A lone tryptophan sits near the start of the chaperone NapD from Aeromonadaceae, at the edge of a site made of beta strands, loops and a tail rich in glutamate and glutamine. The binder facing it is an antibody Fv. All the structures and effects on binding described here are computed predictions, and none comes from an experiment.

The target: MTEHEWHVASLVVYCRPEHMQAAMDAITRLEGVEVPVSSDQGKLVVAIEGPSKRGVVDAIDRIALLDGILSTTLIYHEFAELEAGEEQQ

The starting design: VH: EVQLVQSGAEVKKPGASVKVSCKASGYTFTDYDMHWVRQAPGQGLEWIGGIFIKFDLAIYRRKFQGRVTMTADTSTSTVYMELSSLRSEDTAVYYCARYRKRAYGYWGQGTLVTVSS VL: DVQVTQSPSSLSASVGDRVTITCRSSQSLTLSSGISFLSWYLHKPGKAPQLLIYEGSNRASGVPDRFSGSGSGTDFTLTISSLQPEDFATYYCMQSYLFKYTFGQGTKVEIK

Binder residues are marked HC or LC for the heavy or light chain, and unmarked residues belong to NapD. Numbering runs sequentially along each chain. Every variant is compared with the template, the best design so far.

What does HC F55K do in CDR-H2? The variant ranks far lower. HC Phe55 rests against Val12 and Thr73 while its backbone hydrogen-bonds to Lys43, but with lysine the complex cannot be modelled reliably. A charge is probably a poor match for this largely nonpolar patch.

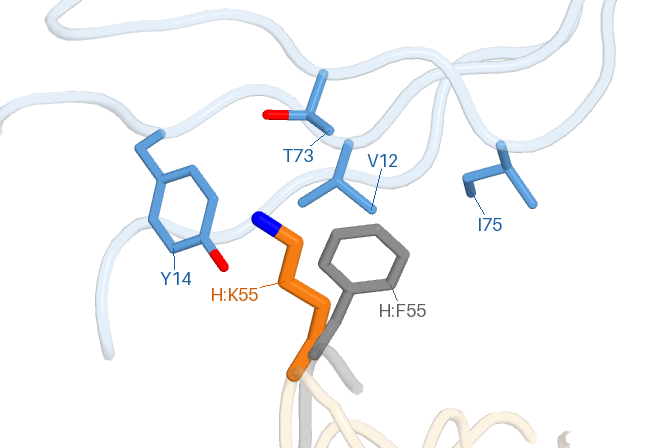
HC F55K laid onto the template's pose near Val12, Tyr14, Thr73 and Ile75, with the old side chain gray, the new one orange and the target blue. Here and below, any dashes link polar atoms that lie close in one sampled model; the description keeps to bonds found in a majority of the models.

How does HC R98N fare in CDR-H3? It ranks about the same. The arginine hydrogen-bonds to the backbone of Gln88 and Gln89, whereas asparagine finds no lasting partner. The pose shifts, and HC Tyr32 and LC Leu51 lose tail contacts too, suggesting that these links are dispensable.

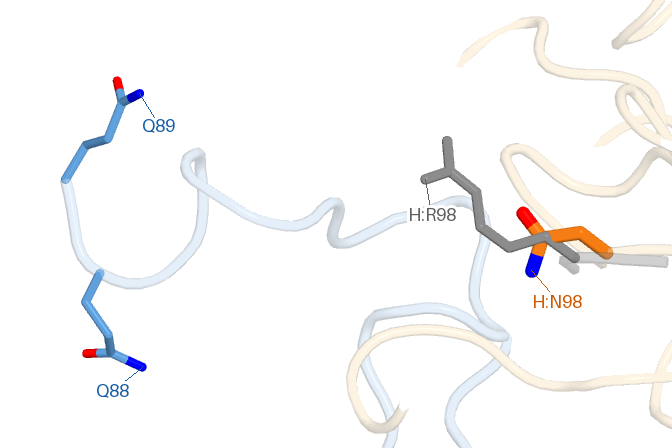
HC R98N beside Gln88 and Gln89.

What follows from HC A58I in CDR-H2? The calculation strongly disfavors it. Alanine only grazes Val37, and the isoleucine variant has no dependable pose. So faint a contact explains little, though a bulky, branched side chain may disturb its neighbors HC Leu57 and HC Ile59, which both lie against Val37.

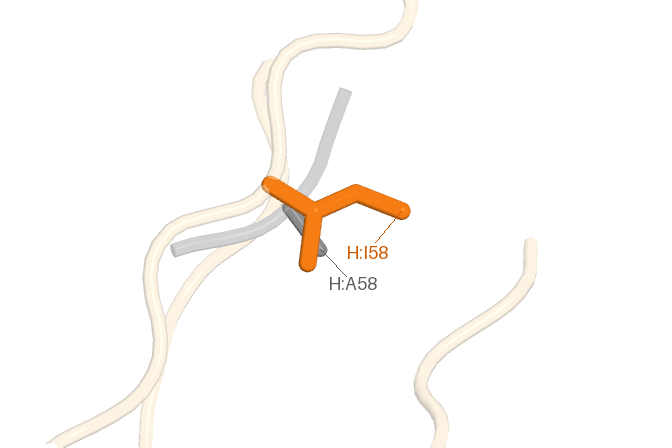
HC A58I laid onto the template's pose, with no target residue near enough to draw.

And if HC F55Y + LC S32G are made together? The ranking holds level. Tyrosine keeps Val12 and the backbone bond to Lys43, trading Thr73 for Ile75. In CDR-L1, glycine gives up serine's contact with Glu5 and its side-chain bond to Trp6, but the backbones still pair. Keeping the ring and the main-chain bonds may be enough.

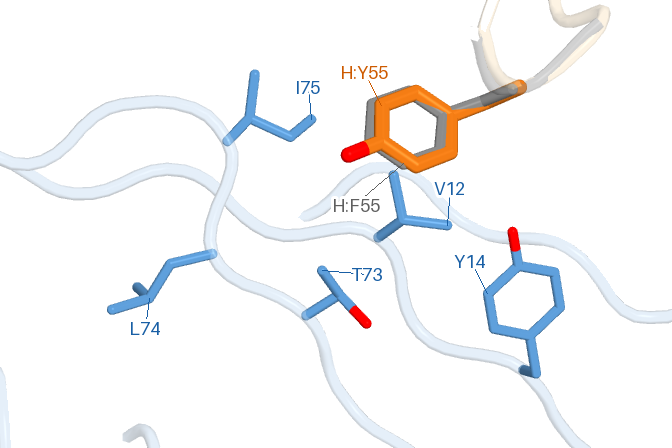
HC F55Y among Val12, Tyr14, Thr73 and Ile75.

What results from HC F55E + HC R100K? The pair ranks far lower. In the template, HC Phe55 covers Val12 and Thr73 and HC Arg100 lies against Glu87, but the variant cannot be placed reliably. The swaps are not separated here, although alongside HC F55K the result suggests that charge of either sign suits HC position 55 poorly.

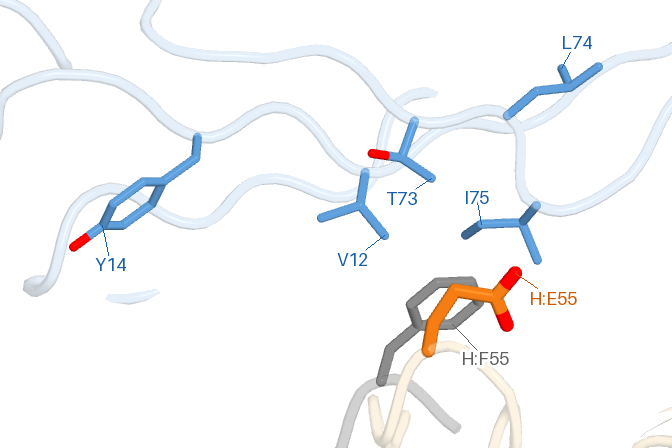
HC F55E near Val12, Tyr14, Thr73 and Ile75.

Where does HC R98Y land? It sits about even with the template. Tyrosine drops arginine's bonds to Gln88 and Gln89, and other tail contacts lapse, while HC Phe52 meets Val45 and LC Leu31 meets Trp6. Again the arginine appears replaceable.

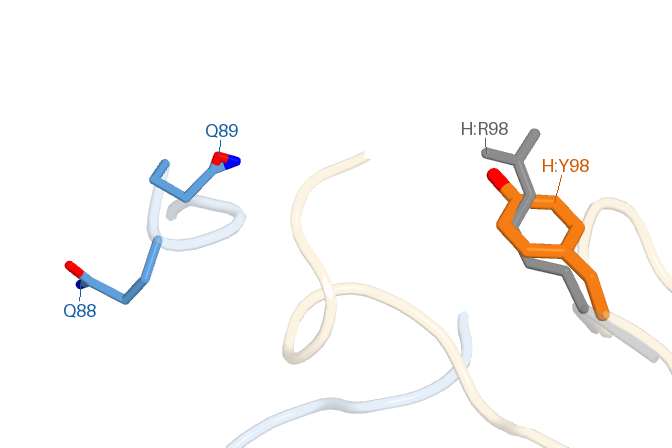
HC R98Y near Gln88 and Gln89.

What comes of LC Y97L in CDR-L3? This variant ranks lower. Tyrosine hydrogen-bonds to Trp6 and Glu49 and lies against Val8 and Glu49. Leucine touches only Trp6, and HC Tyr32 also loses its bond to Glu87. This partly polar spot seems to suit a ring carrying a hydroxyl.

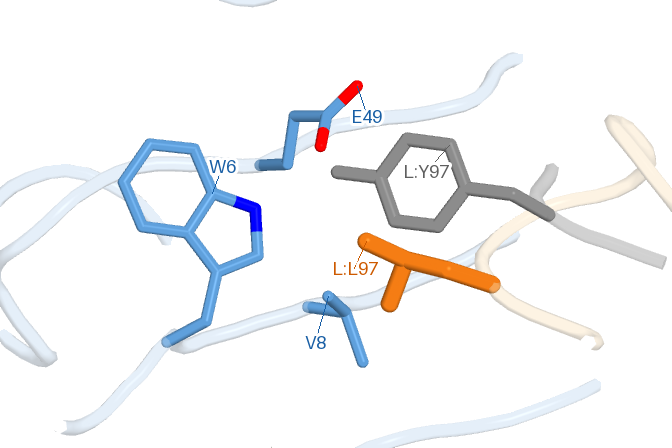
LC Y97L with Trp6, Val8 and Glu49.

How does the calculation treat HC F52W + HC G105T? It shows no real preference. Tryptophan reaches Val37 and Val45, where phenylalanine has no settled contact, and threonine brushes Gln88 instead of glycine's Gln89. Tail contacts from HC Tyr32, HC Arg98 and LC Leu51 disappear, so gains and losses may cancel.

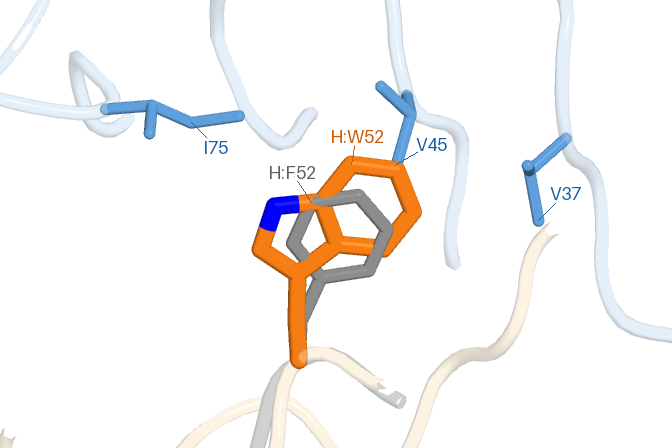
HC F52W facing Val37, Val45 and Ile75.

What about HC F52L on its own? It ranks higher and becomes the template. Leucine lightly brushes Val45 and Ile75, and LC Leu31 gains a contact with Glu78. These modest changes hardly explain the result, but a smaller side chain may let the surrounding loops settle better.

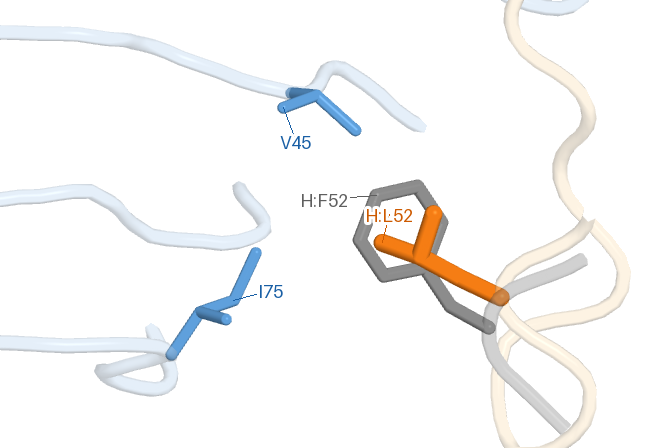
HC F52L facing Val45 and Ile75.

Does the framework swap LC Y54N make a difference? It is disfavored by the calculation. The tyrosine lies against Gln89, asparagine makes no sustained contact, and HC Lys101 loses Gln89 as well. The ring plausibly offers the end of the tail a shelf that a short amide cannot supply.

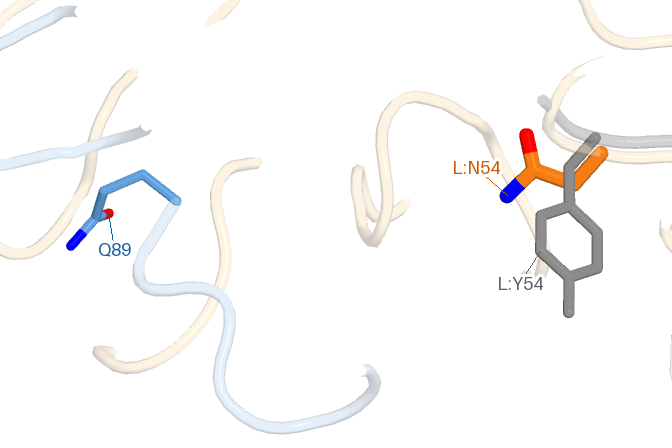
LC Y54N next to Gln89.

What happens with HC Y27R + HC R98K? The pair ranks lower. Neither residue at HC position 27 engages NapD, lysine lacks arginine's bond to the Gln89 backbone, and HC Tyr106 parts from Gln89. Since other replacements of HC Arg98 are tolerated, a disturbed CDR-H1 is possible, but the two swaps cannot be separated here.

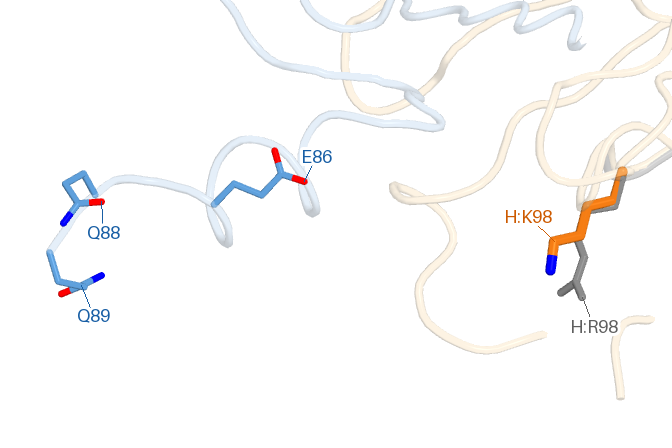
HC R98K near Glu86, Gln88 and Gln89.

What is the effect of HC R102Q in CDR-H3? The calculation favors it, and it joins the template. Arginine's salt bridge to Glu81 gives way to glutamine resting on Tyr76. LC Glu55 also ceases to sit close to Glu81, so the bridge may have come at the price of holding two negative charges together.

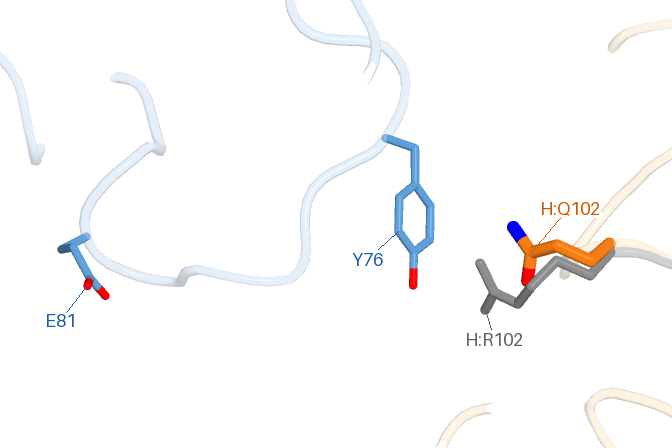
HC R102Q with Tyr76 and Glu81.

How does HC F55Y + LC L31V compare? Its rank is essentially unchanged, and neither swap is kept. Tyrosine retains Val12 and the Lys43 bond but loses this template's contacts with Tyr14 and Thr73. Valine keeps Val8 and Glu78 while exchanging Tyr76 for Trp6. HC Leu57 leaves Val37 and LC Ser32 leaves Glu5, apparently at little net cost.

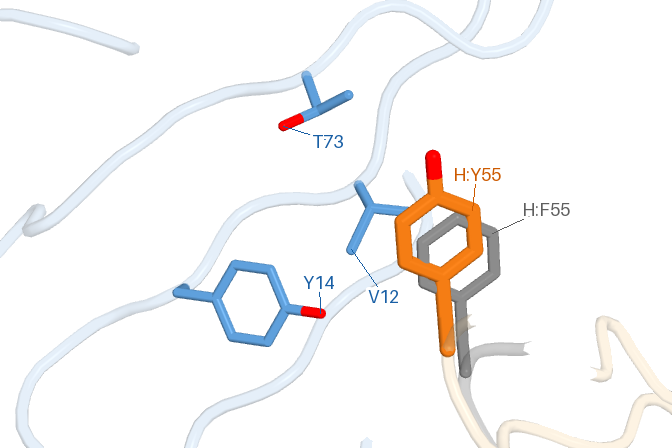
HC F55Y beside Val12, Tyr14 and Thr73.

And HC L57M + LC L31V? This combination ranks higher, and both swaps enter the template. Methionine keeps leucine's contacts with Val37, Lys43 and Val45 and adds Ser38 and Leu44. Valine again trades Tyr76 for Trp6, LC Ser32 leaves Glu5, and HC Lys101 gains a salt bridge to Glu86. A flexible methionine spreading across the strands is a plausible cause, though neither swap is tested alone.

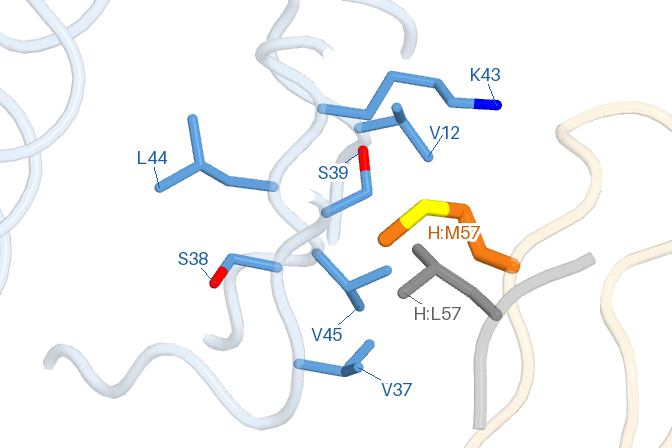
HC L57M over Val37, Ser38, Lys43, Leu44 and Val45.

Where does HC Y32K + LC F37D stand? The variant is disfavored. Lysine forfeits tyrosine's hydrogen bond to Glu87, and aspartate merely skims Tyr76, where phenylalanine covers both Val8 and Tyr76. The Glu86 salt bridge and the contact of LC Val31 with Trp6 also go. Lost nonpolar cover is a likely cost, but either swap could be responsible.

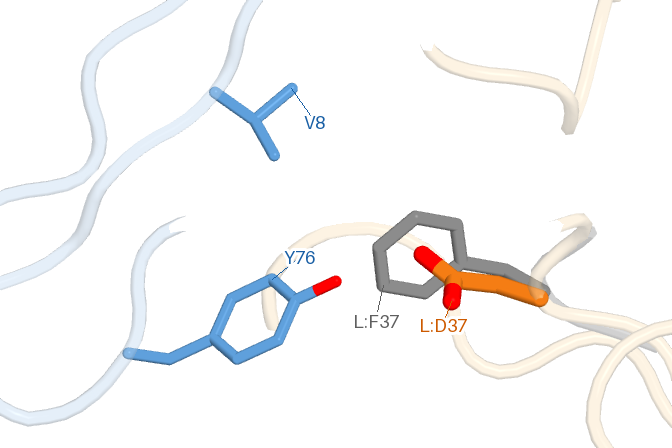
LC F37D near Val8 and Tyr76.

Does HC Y106L in CDR-H3 move the ranking? Not appreciably. Leucine gives up tyrosine's contact with Gln89, LC Leu51 also leaves that residue, and the Glu86 salt bridge opens. A new hydrogen bond from LC Ser33 to Glu78 may compensate, or these tail contacts may simply contribute little.

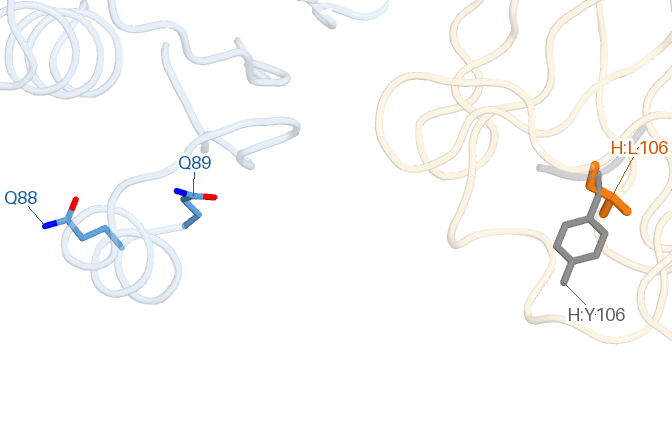
HC Y106L beside Gln88 and Gln89.

What does LC F99Y bring to CDR-L3? The result is a near tie, and the template stays. Both rings lie against Ser10, Pro36, Val45 and Ala47, and tyrosine adds a hydrogen bond to Ser10. That bond may only repay the cost of taking a hydroxyl out of water.

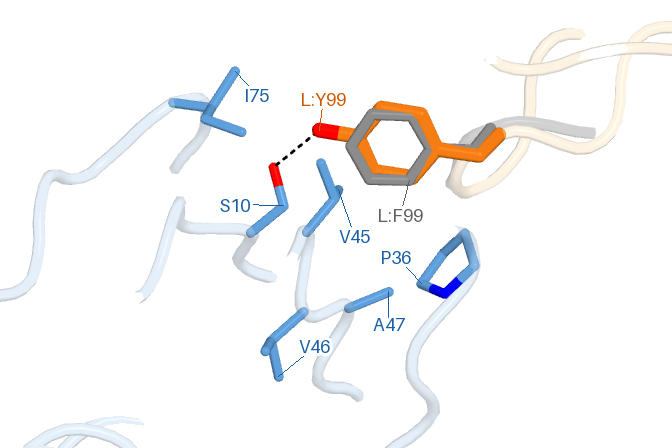
LC F99Y among Ser10, Pro36, Val45 and Ala47.

The best design overall carries HC F52L + HC L57M + HC R102Q + LC L31V. It ranks far higher than the start, and its interface is predicted with confidence.

Its sequence: VH: EVQLVQSGAEVKKPGASVKVSCKASGYTFTDYDMHWVRQAPGQGLEWIGGILIKFDMAIYRRKFQGRVTMTADTSTSTVYMELSSLRSEDTAVYYCARYRKQAYGYWGQGTLVTVSS VL: DVQVTQSPSSLSASVGDRVTITCRSSQSLTVSSGISFLSWYLHKPGKAPQLLIYEGSNRASGVPDRFSGSGSGTDFTLTISSLQPEDFATYYCMQSYLFKYTFGQGTKVEIK

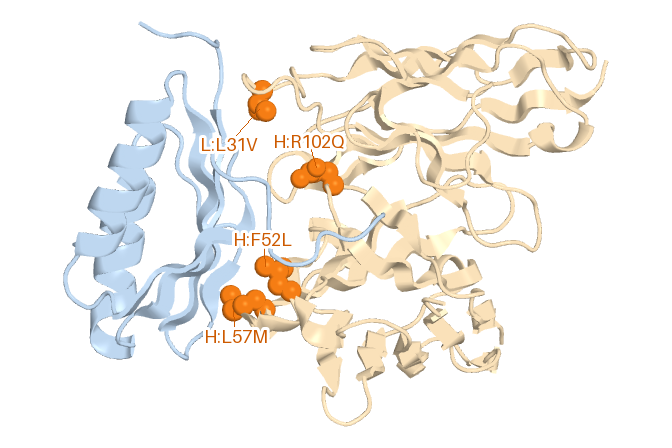
The final complex, with NapD pale blue, the binder pale orange and the side chains that differ from the start as orange spheres.

What, then, does NapD want from a binder? The predictions favor nonpolar cover over its strands: an aromatic ring at HC position 55 against Val12, HC Met57 and HC Ile59 on Val37, and LC Leu98 and a ring at LC position 99 around Ala47. LC Val31, LC Phe37 and LC Tyr97 surround Val8, with the tyrosine also bonding to Trp6 and Glu49. Leucine is preferred to a large ring at HC position 52, and neutral glutamine to arginine at HC position 102. Along the tail, the ring of LC Tyr54 is worth keeping, while HC Arg98 and HC Tyr106 allow some substitution. The predictions argue against charge at HC position 55, branched bulk at HC position 58, and smaller residues in place of LC Tyr54 or LC Tyr97.